# Designing a minibinder against quercetin 2,3-dioxygenase

The target was a bacterial quercetin 2,3-dioxygenase, an enzyme that breaks down the flavonol quercetin. The site combined a helical stretch with nearby strands and loops, and displayed both hydrophobic and acidic side chains.

Target sequence: MSKRYAKLGPGEGPNYDWENDHTFVKVSGQDTDGAYTLMEDNLKASFALGLHRHDTHAETFYFLEGAVDFYVDGDWHRCTPGTTMHVPPGVPHACRVADGAPARMLMIFQPSGFDGFLAELAKMTEADFADEAKMAELNARYDIVPMGPVPAHPEDRV

The starting binder had 63 residues, forming two helices and a long tail.

Starting sequence: MLTEEEEYEEEKASMYRDLRRYLELRERSPGRPPSPEERRLRREIRRAPAAGAAIYFPIRLED

A model of the two together, with the target as the first chain:
């Protein structure tokens, strides 16, 4: 008989330790009957996400450790611990760790689906990932619309 | 003359070509130290997330 709740301690749950971050699924889409996915992301010093959008789901970030420079809808924000960033559907966004230093955040995806995307991505071989058409098809199925590089940050100008 | 969208699409294609070339070279010389070309390709590929060519990067590149 399955329990009517889910508890995951630190380091528990499906997780993916990749080149730029280590992501943990803490509440799955199955746990919530599709309502949302909750994830924890441990961002390495190299972490960046280029400009993109999602047309049918919202994302909410809660920052736990370190700082993240977050671009949303034309504006840059430095997100420090305790900050919430809510990104509605259709809104372009990008981010990178601040000052090349590691960070940690929670992410809520509404509705769910992103944990399925990560699971599919984790099954891909290096050759699959190197296939642009396969990545484009996967992104399209999960409503990931790439839009460009991380935008220029005012502090990068001298 | 390319538009901004065409330039971005070319940058993405270039990053995927670099990745495929890197994997080919690495496979041909397993266990050997990386060549100068392999090291150059790794540097280019590591720029893919910030360049928007690979929003998520599900592999690990070795040093």
């Amino acid at each position: 008989m399955s329990k009517r709740y889910a508890k995951l301690g630190p380091g528990e749950g499906p997780n993916y330790d990749w080149e730029n971050d280590h992501t943990f699924v803490k509440v799955s889409g199955q746990d919530t009957d599709g309502a949302y996915t909750l994830m924890e992301d441990n961002l390495k010093a190299s972490f960046a996400l280029g400009l993109h959008r999602h047309d049918t789901h919202a994302e909410t970030f809660y920052f736990l450790e370190g700082a993240v420079d977050f671009y949303v809808d034309g504006d840059w924000h430095r997100c420090t611990p305790g900050t919430t960033m809510h990104v509605p559907p259709g809104v372009p966004h990008a981010c990178r760790v601040a000052d090349g230093a590691p960070a940690r955040m929670l992410m809520i995806f509404q509705p769910s689906g992103f944990d399925g995307f990560l699971a599919e991505l984790a099954k891909m071989t290096e050759a699959d990932f190197a296939d642009e058409a396969k990545m484009a098809e996967l992104n399209a199925r999960y409503d990931i619309v790439p839009m460009g590089p991380v935008p220029a940050h005012p502090e990068d100008r001298v | 003359m390319l538009t901004e969208e065409e330039e971005y699409e070319e940058e993405k294609a270039s990053m995927y070509r670099d990745l495929r070339r890197y994997l080919e070279l690495r496979e041909r010389s397993p266990g050997r130290p990386p060549s100068p070309e392999e090291r150059r390709l790794r540097r280019e590929i590591r720029r893919a997330p910030a360049a928007g060519a690979a929003i998520y990067f599900p592999i690990r590149l070795e040093d």

All structures and binding changes here were computed, with nothing measured at the bench. Each mutant was built from the reference, the best design up to that point, and compared with it.

## A50→F, Y56→R and L61→E

Together, these replacements were predicted to be very harmful, and the mutant could not be placed reliably on the target. Binder Y56 had nestled among target L49, F114, F117, L121 and I144, while L61 lay against target E19. Putting charges in those surroundings may have been costly, though A50→F could also have contributed.

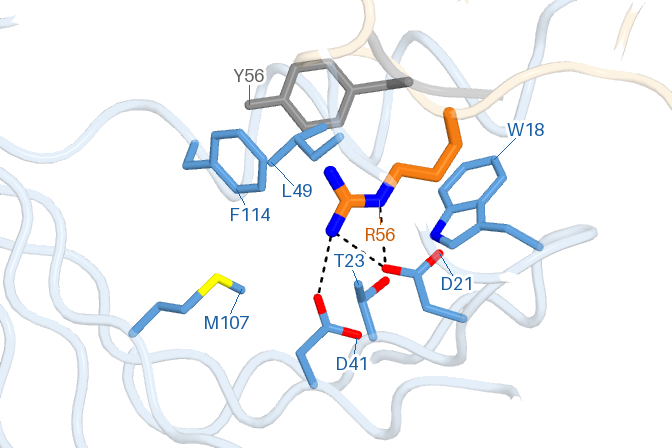
Y56→R near target W18, D21, L49 and F114, with the old side chain gray, the new one orange and target residues blue. These views use one predicted model apiece and draw its polar contacts as dashes; the description keeps to bonds found in a majority of the models.

## A13→P, R20→S and R46→M

This set was also predicted to be severely harmful, leaving the binding mode uncertain. Binder R20 had hydrogen-bonded to the backbone of target A130, and R46 had formed a salt bridge with target E19. Serine is much shorter, methionine is uncharged, and proline may have disrupted the first helix.

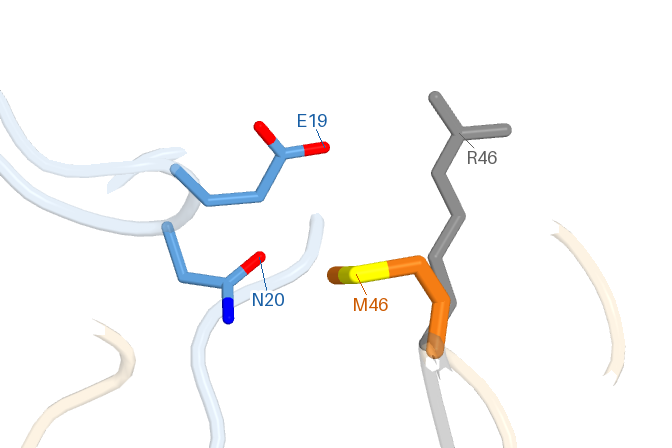
R46→M beside target E19 and N20.

## Y56→H

Histidine alone at this tail position was predicted to be harmful. It touched target W18 and L121 and hydrogen-bonded to D21, but gave up tyrosine's contacts with L49, F114, F117 and I144. The smaller, more polar ring probably filled this hydrophobic pocket less well.

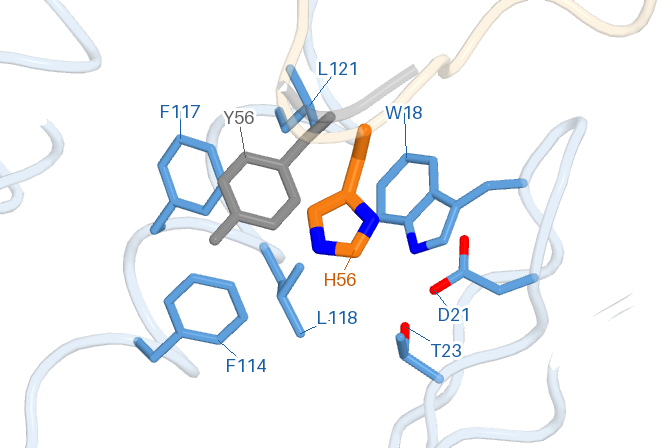
Y56→H among target W18, D21, F114, F117 and L121.

## L23→Y, Y56→K and F57→T

The combination was predicted to be harmful, and the binder adopted a different pose. In the first helix, residue 23 left target E126 for G66 and D99. Neither K56 nor T57 kept a stable contact, suggesting that the tail had lost its hydrophobic hold along with its rings.

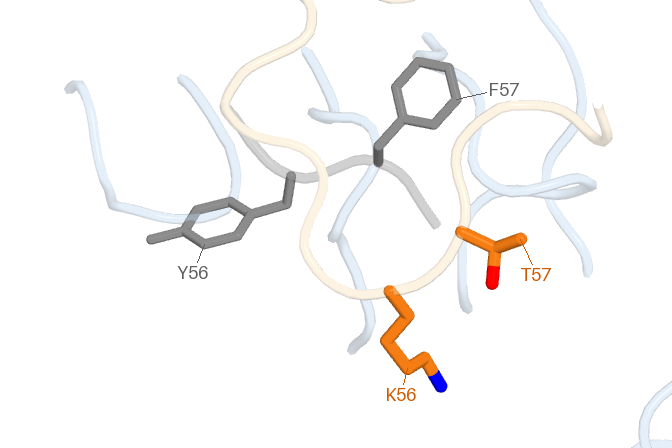
Y56→K and F57→T, with the old binder overlaid on the new pose and no target residue close enough to draw.

## E9→R, R60→L and L61→V

The prediction for this trio was strongly harmful, with no dependable complex. Binder E9 had sat near the like-charged target E132, so arginine might have suited it. However, leucine could not reproduce binder R60's salt bridge with target D17, and valine shortened a side chain touching E19.

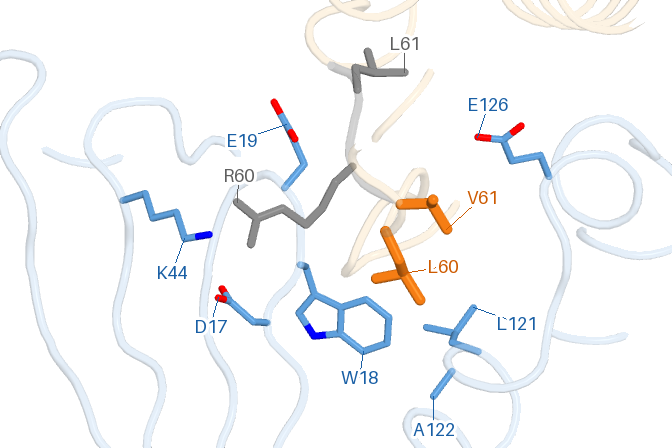
R60→L and L61→V near target D17, W18, E19 and K44.

## G52→L

Leucine at the start of the tail was predicted to be harmful. The glycine had only grazed target G50, P146, G148 and P149. Leucine found no lasting partner, and binder P49 lost its backbone hydrogen bond to target G50. Glycine's small size or flexibility may have helped the tail settle.

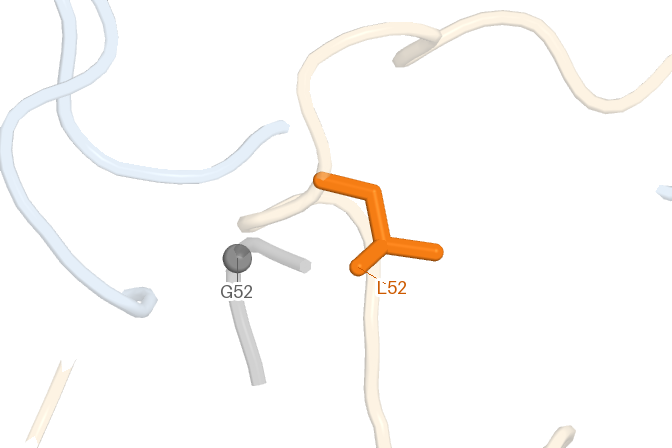
G52→L, with the old binder overlaid on the new pose and no target residue close enough to draw.

## I55→F

This replacement was predicted to be helpful, and it entered the reference. In the tail, phenylalanine kept isoleucine's contacts with target G50, H52 and P146 while also reaching L49 and I144. The broader ring apparently covered more hydrophobic surface. Nearby, binder Y56 gained contact with target D21, and F57 formed a backbone hydrogen bond with E19.

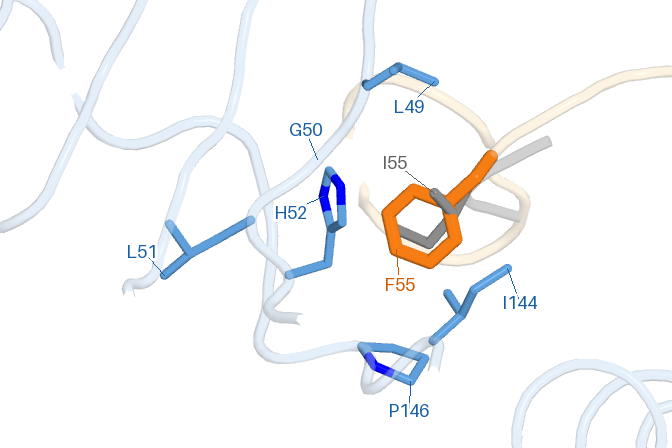
I55→F among target L49, G50, H52, I144 and P146.

## P49→R, F57→V and R60→K

As a group these were predicted to be helpful, and all were carried forward. At the end of the second helix, R49 lay against target E19, giving up proline's backbone bond to G50. V57 still touched target F129, and K60 retained the salt bridge to D17 while contacting W18 and E19.

Elsewhere, binder K12 met target E132, the backbone bond to target V150 passed from binder A50 to A51, and binder R26 lost its salt bridge with E126. Positive charge near target E19 may have helped, but no one replacement could take the credit.

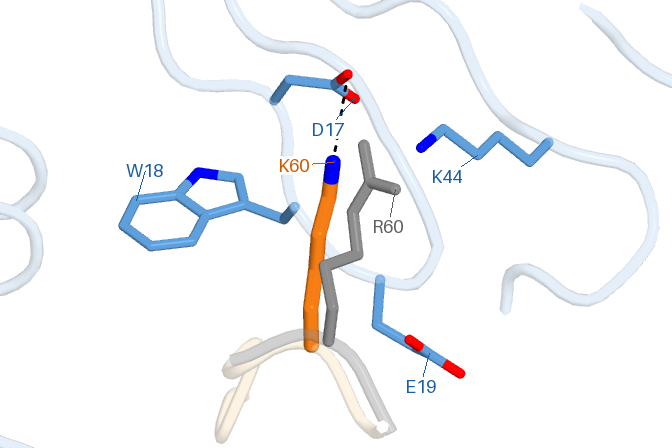
R60→K beside target D17, W18, E19 and K44.

## L19→R, R20→F and F55→A

This mutant was predicted to be very harmful to binding, and its position on the target was unresolved. Alanine removed the ring that had rested on target L49, H52, F117, I144 and P146. Both first-helix replacements altered residues touching target A130, so either region could have been responsible.

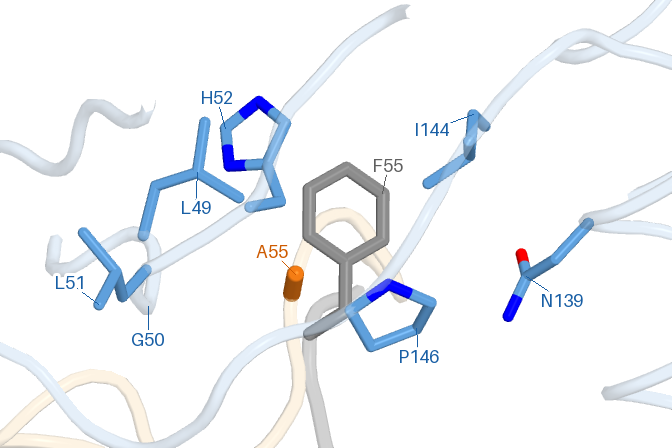
F55→A near target L49, H52, I144 and P146.

## Y8→F, R20→V and P58→T

A strongly harmful effect was predicted here. In the first helix, F8 kept most of tyrosine's neighbors but lost target P146, and V20 touched A130 without arginine's hydrogen bond. In the tail, T58 retained only target W18, losing proline's contacts with L121 and F129 and its backbone bond to E19. These losses probably added up.

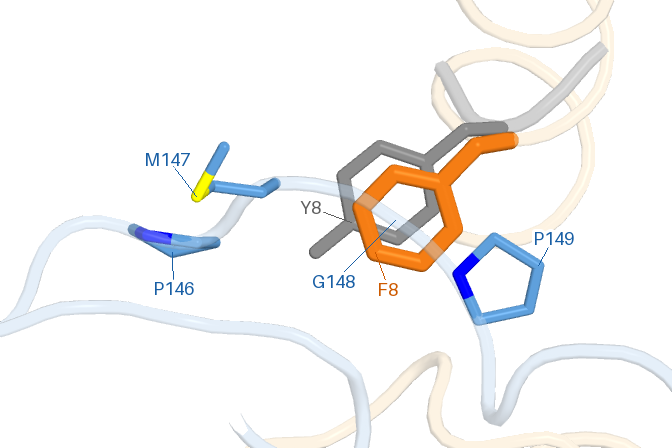
Y8→F beside target P146, M147, G148 and P149.

## R32→G

Glycine in the loop between the helices was predicted to be harmless, with no real gain, so the reference stood. Neither residue engaged the target consistently. Binder P58 lost contact with target L121 at no evident cost.

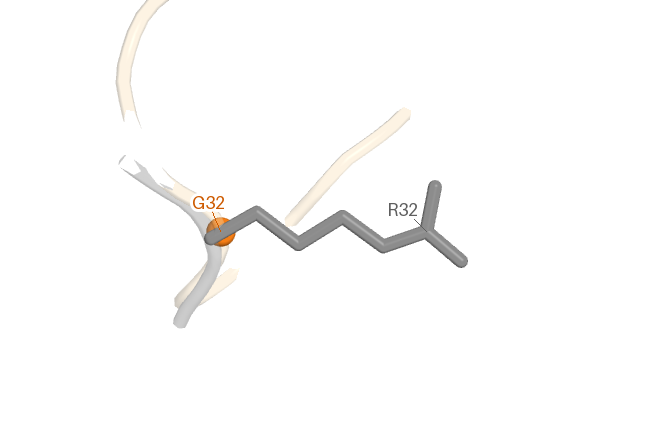
R32→G, with no target residue close enough to draw.

## A51→V

This second-helix replacement was predicted to be neutral and was not kept. Both residues hydrogen-bonded to target V150 through the backbone, which likely explained why the side chain made little difference.

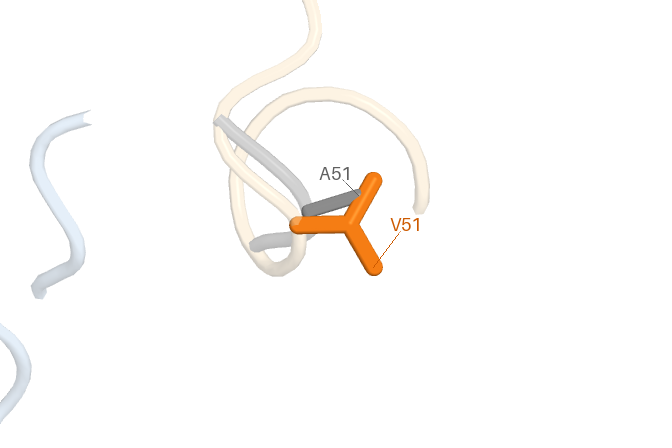
A51→V, with no target residue close enough to draw.

## D18→N, F55→P and I59→V

These replacements were jointly predicted to be harmful. Binder residue 18 stayed off the interface. In the tail, P55 kept only target P146 from phenylalanine's broad patch, and V59 held F129 but lost E126. Reduced coverage by the smaller side chains was a plausible cause.

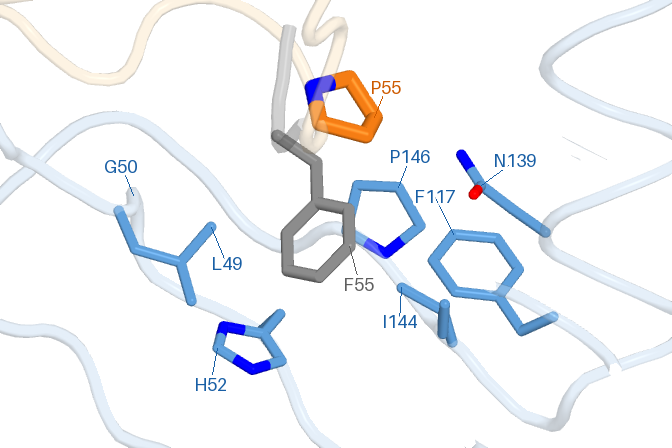
F55→P near target L49, H52, F117, I144 and P146.

## E9→V, Y16→N and L19→I

Changing the first helix this way was predicted to be severely harmful. Binder Y16 had spanned target A130, D131, E132 and M135, whereas asparagine only touched A130 and hydrogen-bonded to E132. I19 preserved the contact with target A130, and V9 removed a nearby like charge. The missing ring was the likeliest explanation, though it was not tested alone.

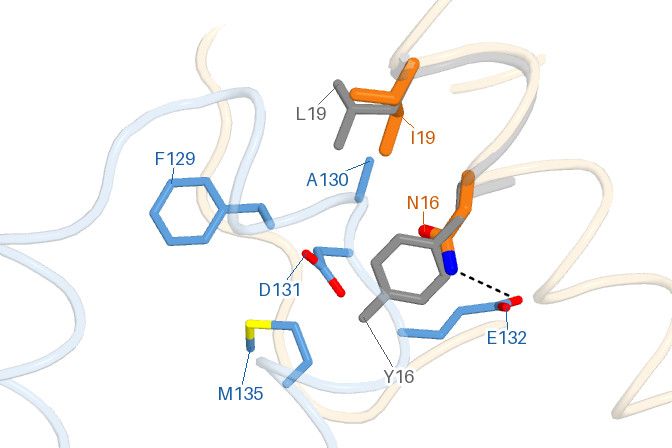
Y16→N and L19→I against target F129, A130, D131, E132 and M135.

## E27→K

Reversing this first-helix charge was predicted to be harmless but no better, and the reference was unchanged. Neither side chain had a persistent partner on the target.

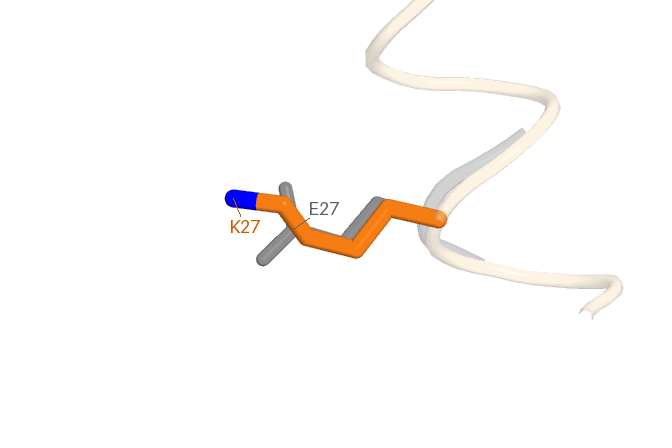
E27→K, with no target residue close enough to draw.

## A48→L

Predicted binding was essentially unchanged by this second-helix replacement, which was left behind. Like alanine, leucine made no regular contact with the target, so its extra hydrophobic surface apparently went unused.

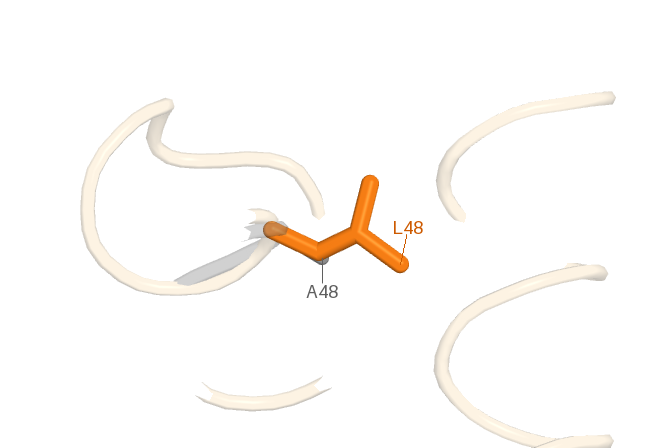
A48→L, with no target residue close enough to draw.

## E9→Q, R20→L and Y56→F

Taken together, these were predicted to be harmful. Binder Q9 merely brushed target E132. F56 stayed in the pocket but lacked the hydrogen bonds that tyrosine made to target W18 and D21 in this reference. L20 likewise touched target A130 without bonding to it. Hydrophobic contact alone seemed insufficient, although the effects could not be separated.

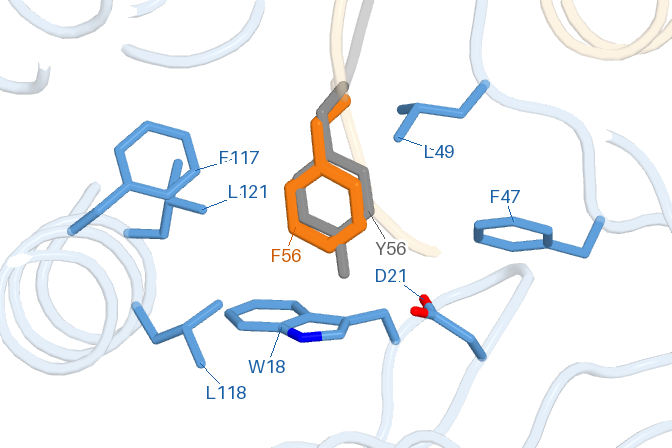
Y56→F among target W18, D21, L49, F117 and L121.

## K60→R

Restoring arginine was predicted to be harmless, without an advantage, so lysine stayed. Both formed the salt bridge with target D17, and arginine also hydrogen-bonded to the backbones of D17 and W18. Either positive residue seemed adequate, suggesting that the earlier group's gain came from P49→R, F57→V or both.

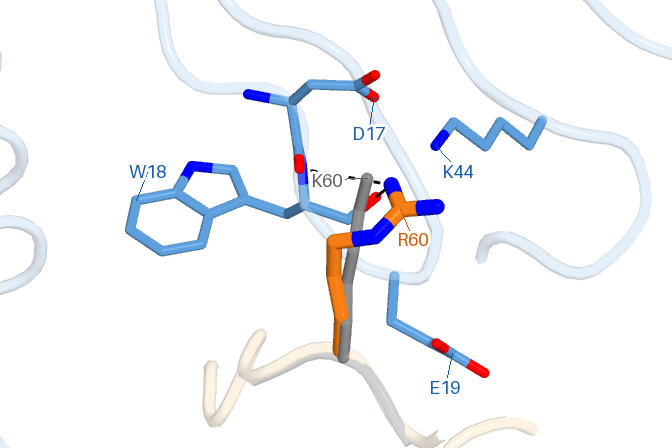
K60→R beside target D17, W18, E19 and K44.

## Y16→M, G52→L and K60→H

This combination was predicted to be highly harmful and yielded no trustworthy arrangement. It removed the binder's ring beside target M135, weakened the positive charge facing target D17, and repeated G52→L, already unfavorable alone. Any of these could have contributed.

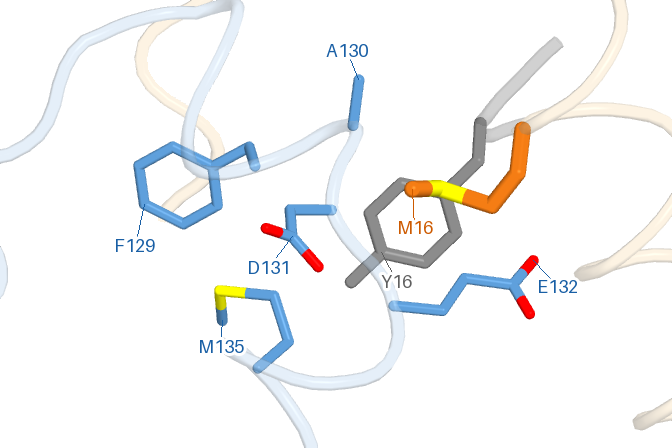
Y16→M near target F129, A130, D131, E132 and M135.

## The resulting design

The best design carried P49→R, I55→F, F57→V and R60→K. It was predicted to bind far better than the starting design, with a confidently modelled interface.

Final sequence: MLTEEEEYEEEKASMYRDLRRYLELRERSPGRPPSPEERRLRREIRRARAAGAAFYVPIKLED

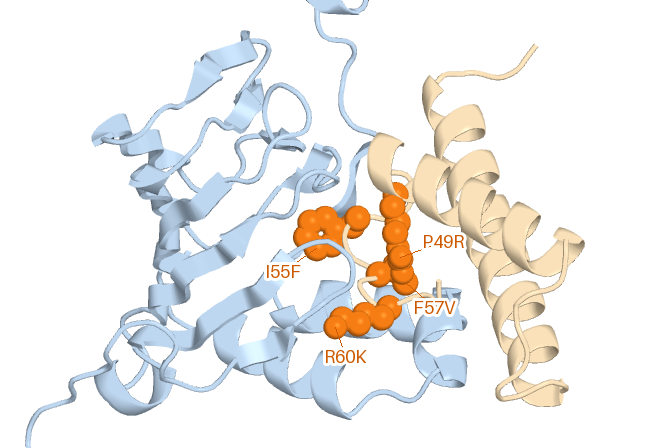
The whole final complex, with the target pale blue, the binder pale orange and side chains that differ from the start as orange spheres.

## What this target wants

The predictions favored large aromatic residues in the binder's tail: phenylalanine at 55 against target L49, H52, F117, I144 and P146, and tyrosine at 56, combining hydrophobic contact with hydrogen bonds to target W18 and D21. They also favored glycine over leucine at 52. Lysine or arginine suited position 60, opposite target D17.

Evidence from combined replacements was less direct. It supported binder Y16 and R20 around target A130, P58 against target W18, L121 and F129, and R49 near target E19. Valine sufficed at 57, beside target F129.

The predictions argued against shrinking 16 or 55, putting histidine or a charge at 56, and giving up the hydrogen bond at 20 or the positive charge at 60. The replacements tried at 27, 32, 48 and 51 were tolerated but offered no predicted gain.